The target is the hydrogenase-2 assembly chaperone from Providencia.

Target sequence: MSDDIKGYEANPRPLVEAAFQRVVEQSMHDLSFLHPTMPVYASDFVLFEHQWVGVVITPWMLSAVILPGPEQYWQRRSVGDKLGLILPYGEMTYTVGELEGLTQYLACSLMSPLDKGLSIEQGIHLVDDCRRILLSLPVSDPNIPQSPARRALFARHLKGA

Starting binder sequence: SDDTTKILFEIIKNLGKDDPEMAIGLGQRAFLLRKDEATTKLFFDLLDYVAATSKGEFDPKVVLRFLDRNAEIMKKVDPEKYNKAREAIEKLAQ

Predicted structure:
Amino acid sequence: MSDDIKGYEANPRPLVEAAFQRVVEQSMHDLSFLHPTMPVYASDFVLFEHQWVGVVITPWMLSAVILPGPEQYWQRRSVGDKLGLILPYGEMTYTVGELEGLTQYLACSLMSPLDKGLSIEQGIHLVDDCRRILLSLPVSDPNIPQSPARRALFARHLKGA
Amino acid sequence: SDDTTKILFEIIKNLGKDDPEMAIGLGQRAFLLRKDEATTKLFFDLLDYVAATSKGEFDPKVVLRFLDRNAEIMKKVDPEKYNKAREAIEKLAQ
Repeated sequence: MSDDIKGYEANPRPLVEAAFQRVVEQSMHDLSFLHPTMPVYASDFVLFEHQWVGVVITPWMLSAVILPGPEQYWQRRSVGDKLGLILPYGEMTYTVGELEGLTQYLACSLMSPLDKGLSIEQGIHLVDDCRRILLSLPVSDPNIPQSPARRALFARHLKGA
Repeated sequence: SDDTTKILFEIIKNLGKDDPEMAIGLGQRAFLLRKDEATTKLFFDLLDYVAATSKGEFDPKVVLRFLDRNAEIMKKVDPEKYNKAREAIEKLAQ
């Protein structure tokens, strides 16, 4: 099964927003757990270890999102599969997702459901803060590996994934 | 804003609920990038929380060195919370 997923050469932020907006329009409306006013909004995506990393907020969740980067190919996986990824501050569990208009992506829930008391401005600030603080490279830490452990990041599976 | 900083620290605690080293590391990152009053006070609260509820492992001496390196900035914000958090971590190093 050679259906490897070629990564994005350009910043995928607009594609991420469009894909989740499509979900809102097609299936995620009139549900009691939805935030009443929160739009789909994505942070800027940045390259980390050759992957695109960003954060997205939708009416139902705040999530970290990882997409394949330039010159990168991902093995296609089953939706719902879990991977442990080594990030600067520890190993975090990501789940394989798939949406129309995107390749498969890795997602880590940061908040689900959303706090209905959040304003739109607060949601946008939270998205940008989470990307900068939780997913960026650490500031001047000589004990964190600088070499790309690209296959190690995606070769680590939780048992039973 | 101060409200989103509180939410950020709740996310940090949830991400590190079984991994106190990760929770502390993310909190340290937040402090290093912001160094404002709200973030610094919430970092002290995070240390108190982890010291009181930790079931996992972290090296308290590493945390003490971080607190010592940043003491001038942190004490200007809240010397009482700084001392309380440092004392809580110090007990774990004994």

Every structure and outcome here is a model's prediction, not a laboratory measurement.

## Mutant 1: G25W+R29L

The G25W+R29L pair is predicted to compromise affinity severely. Both sites lie on the binder's second helix, where G25 grazes the target's Y89, and R29 hydrogen-bonds to Y89 and the backbone of L137. Leucine cannot make those bonds, and tryptophan may be too bulky. With no reliable pose for the mutant, we can only infer the cause.

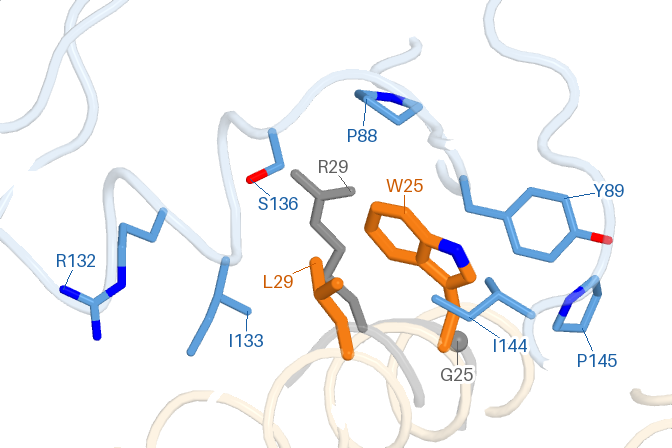
G25W and R29L near target Y89, I133 and S136, with old side chains gray, new ones orange and target residues blue. These views use one predicted model apiece and draw its polar contacts as dashes; the discussion ignores those that don't recur across predictions.

## Mutant 2: I7E+I11V

Under I7E+I11V, the modelled interface becomes weaker. On the binder's first helix, E7 still lies against the target's L118 and L126, but brings a negative charge close to D115. V11 keeps target L110 and adds C130. Charge repulsion beside a greasy patch is a plausible cause, though the smaller valine may contribute.

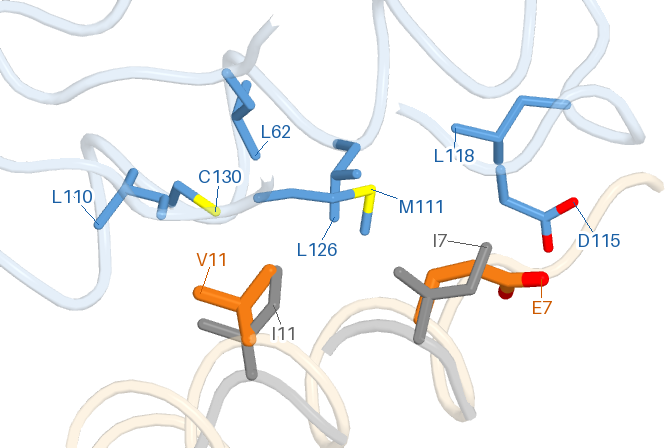
I7E and I11V among target L110, D115, L118 and L126.

## Mutant 3: I11Q+R29S

Now we change the binder by I11Q+R29S, and the prediction is a major impairment, with no dependable pose. A polar group replaces the isoleucine that rested on target L110, and serine is probably too short for arginine's hydrogen bonds. Either could be responsible.

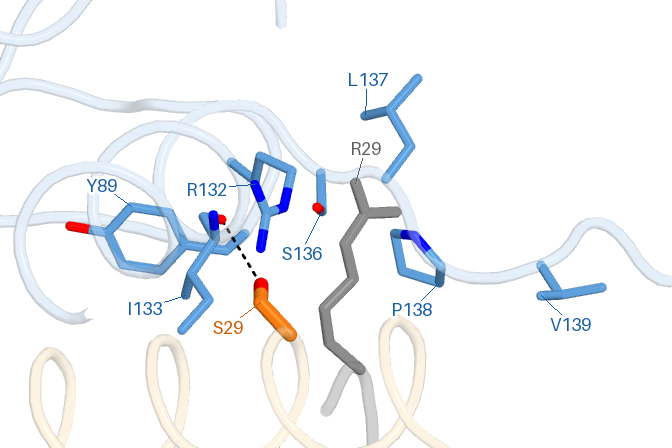
R29S beside target Y89, I133 and L137.

## Mutant 4: L15Y+G25M

With L15Y+G25M, predicted binding is worse. Y15, on the first helix, keeps leucine's contacts with target M92 and L110, reaches L134 and hydrogen-bonds to Y94. M25 settles against target Y89. On paper these are gains, so the contacts don't explain the result.

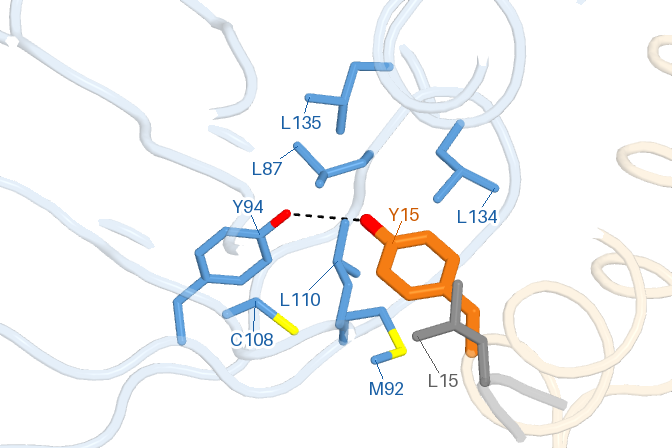
L15Y near target M92, Y94 and L110.

## Mutant 5: D3K+R29Q

The D3K+R29Q interface is likely better than that of the incumbent, which is still our starting design. D3, early in the first helix, only brushed target Q122. K3 forms a salt bridge with target D115 and touches G117, so a positive charge seems to suit this loop. Q29 keeps the hydrogen bond to target Y89 but gives up the one to L137's backbone. Elsewhere, binder S1 bonds to target Q122. We can't divide the credit, and both mutations go forward in the new incumbent.

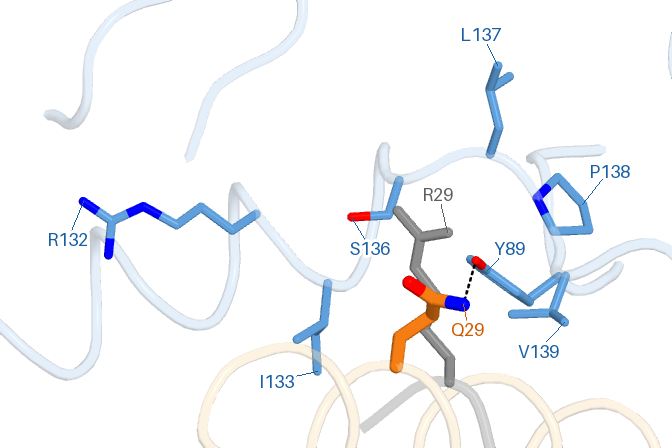
R29Q beside target Y89, I133 and S136.

## Mutant 6: K3F+T4P

The K3F+T4P pair is expected to leave affinity about where it is. F3 trades the salt bridge for packing on target D115, G117 and L118. P4 rests on target Q122 as threonine did, while binder S1 loses its hydrogen bond. Perhaps packing compensates, which would make the salt bridge replaceable. We keep the incumbent.

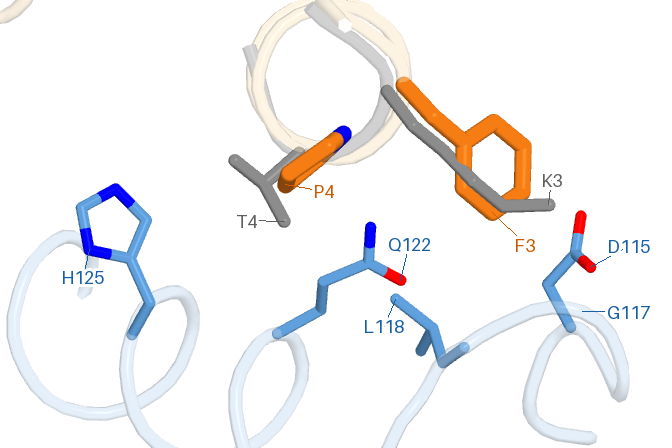
K3F and T4P near target D115, G117, L118 and Q122.

## Mutant 7: L8W+L32M

Under L8W+L32M, the predicted interface becomes far weaker, and no trustworthy pose emerges. Binder L8 sat against the target's helical L126 and I133, whereas L32 hardly reached V139. Crowding by tryptophan is the natural suspect, but it isn't tested alone.

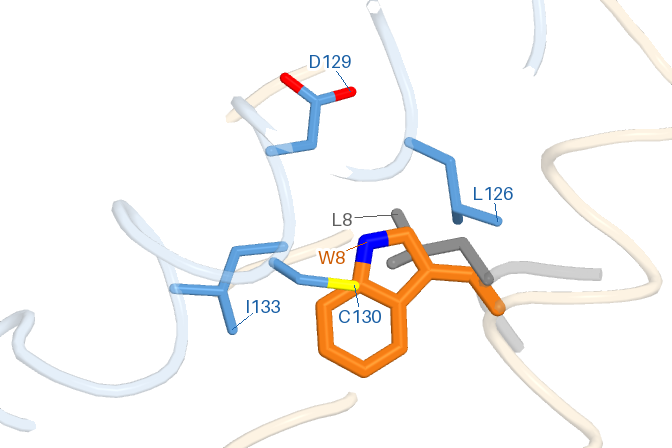
L8W against target L126, D129, C130 and I133.

## Mutant 8: L26K+L33F

Next comes L26K+L33F, both on the second helix, and the computed result is a large impairment. L26 nestled among target Y89, I133 and L134. K26 retains only L134, hydrogen-bonding to its backbone. F33 keeps target R132 and swaps D129 for I133. Putting a charge into a hydrophobic patch probably costs more than the new bond returns.

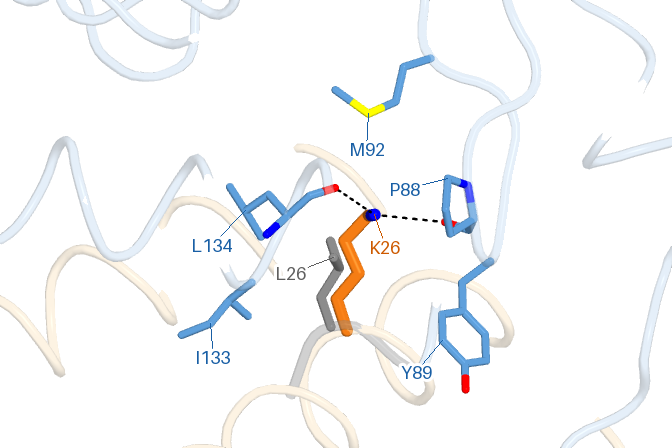
L26K near target Y89, I133 and L134.

## Mutant 9: L33I+V62H

With L33I+V62H, predicted binding is better. Where L33 touched target D129 and R132, I33 meets R132, I133 and V139, arguably better company for a hydrocarbon. On the fourth helix, H62 gives up valine's contact with target I144 and finds no steady partner. Binder L8 and I12 also shift onto target L134. The contacts point toward I33, though nothing isolates it. This mutant becomes the incumbent, and in its model Q29 also bonds to the backbone of target L137 and V139.

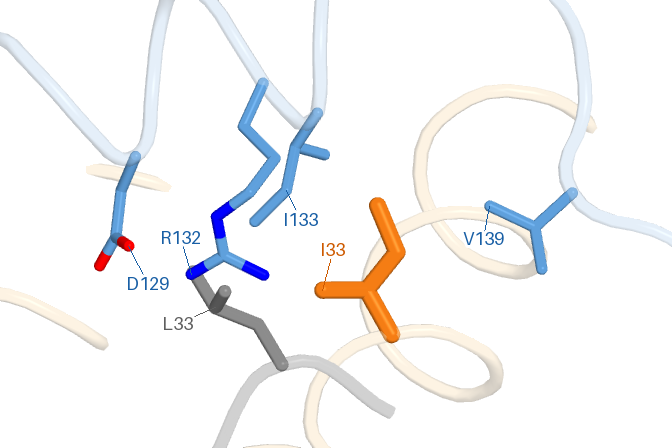
L33I among target D129, R132, I133 and V139.

## Mutant 10: Q29A+I33F

The Q29A+I33F interface is likely worse than the incumbent's. A29 still touches target Y89 and I133, but all of glutamine's hydrogen bonds are gone. F33 exchanges target V139 for S136. Neither position now holds V139, so a looser grip on that loop may be the problem.

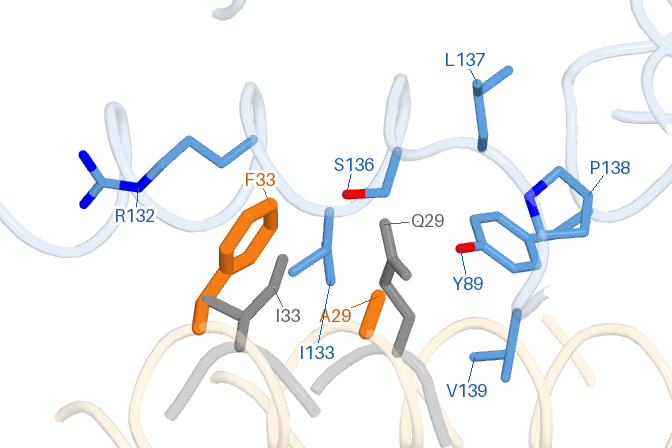
Q29A and I33F near target Y89, I133, L137 and V139.

## Mutant 11: Q29W+I33E

The Q29W+I33E pair is predicted to cut affinity sharply. W29 finds a hydrogen bond to the backbone of target R132, but loses those to Y89, L137 and V139. You might expect E33 to pair with R132, yet it only touches I133. That leaves a charge on a hydrophobic residue, presumably adding to the loss.

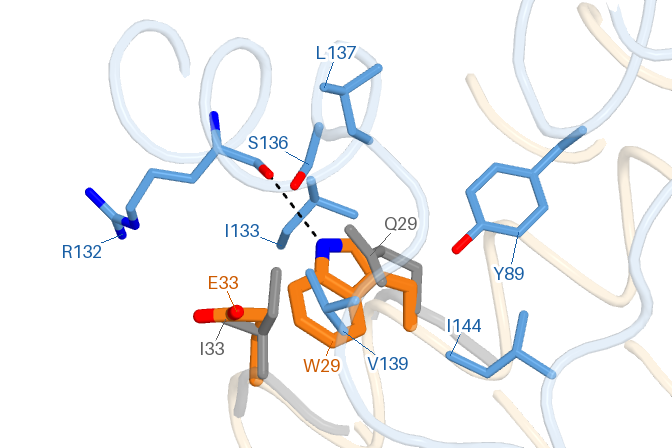
Q29W and I33E beside target Y89, R132, I133 and V139.

## Mutant 12: Q29A+A30K

Under Q29A+A30K, the computed interface becomes much weaker. A29 again lacks the hydrogen bonds and now touches only target Y89. K30 gains a salt bridge to target D129 but abandons alanine's contact with I133. The fall is steeper than with Q29A+I33F, which hints that position 30 prefers to stay small, salt bridge or not.

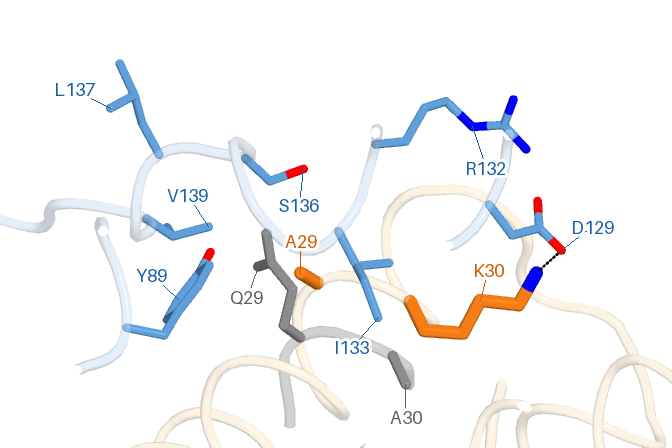
Q29A and A30K near target Y89, D129 and I133.

## Mutant 13: L26V+A30L

Here we make L26V+A30L, and the model predicts a severe impairment, without a credible pose. These binder sites are one helical turn apart. Valine may fall short of target Y89 and L134, while leucine may crowd I133. Apparently, shrinking one doesn't pay for enlarging the other.

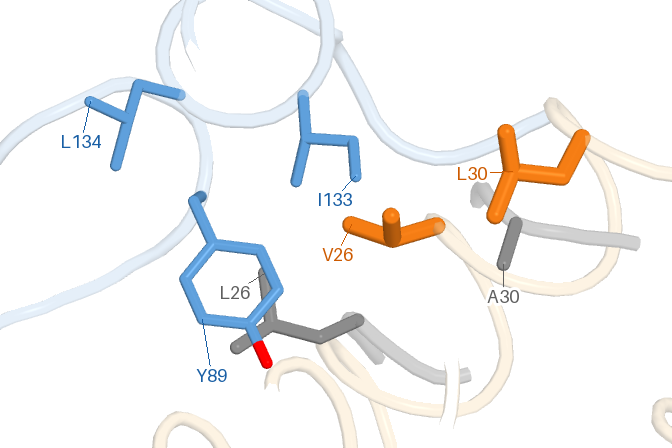
L26V and A30L facing target Y89, I133 and L134.

## Mutant 14: L15V+Q29Y

With L15V+Q29Y, predicted binding is far worse. The shorter V15 keeps target M92 but loses L110. Y29 lies against target I133, S136, V139 and I144, with none of glutamine's hydrogen bonds. As with tryptophan, an aromatic ring seems a poor substitute, although the thinner packing at 15 may matter too.

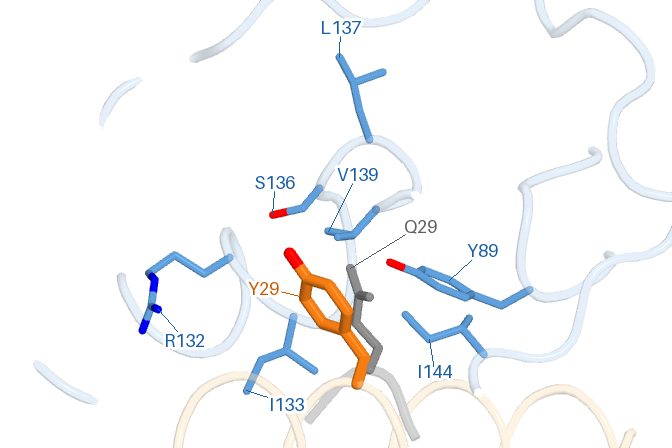
Q29Y near target Y89, I133, V139 and I144.

## Mutant 15: L8K+Q29D

The L8K+Q29D interface is likely far worse than the incumbent's, and the model cannot place the binder with confidence. Lysine puts a charge where L8 met target L134. Aspartate is shorter than glutamine and has no side-chain hydrogen-bond donor. Both are plausible liabilities.

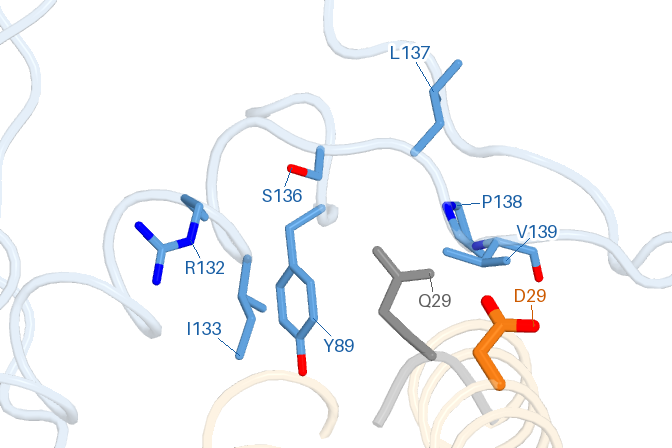
Q29D beside target Y89, L137 and V139.

## What this target wants

Our best design is mutant 9, carrying D3K+R29Q+L33I+V62H. It is predicted to bind far better than the starting design, with a confidently modelled interface.

Final binder sequence: SDKTTKILFEIIKNLGKDDPEMAIGLGQQAFLIRKDEATTKLFFDLLDYVAATSKGEFDPKHVLRFLDRNAEIMKKVDPEKYNKAREAIEKLAQ

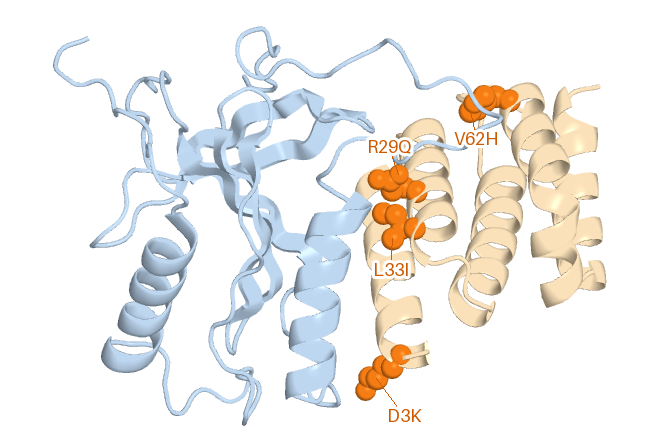
The whole final complex, with the target pale blue, the binder pale orange and side chains that differ from the start as orange spheres.

So what do the predictions favor? Since mutations always came in pairs, take each preference as an inference. The foundation is a face of medium-sized hydrophobic side chains. Binder I7, L8, I11, I12 and L15 on the first helix, with M22 and L26 on the second, cover target Y89, M92, L110, L118, L126 and L134. A small A30 and a branched I33 lie against target I133.

At binder position 29, the predictions favor a long polar side chain able to bond to target Y89 and the backbone around L137. Glutamine does this, as did the original arginine, and every other residue tried there belongs to a losing mutant.

Positive charge fits at the edges, with binder K3 meeting target D115 and R34 meeting D129, although position 3 also appears to accept phenylalanine. The predictions argue against charges at binder positions 7, 8, 26, 30 and 33, extra bulk at 8 and 30, and shortening the leucines at 15 and 26. A new hydrogen bond or salt bridge is no guarantee of improvement, especially when it displaces hydrophobic packing.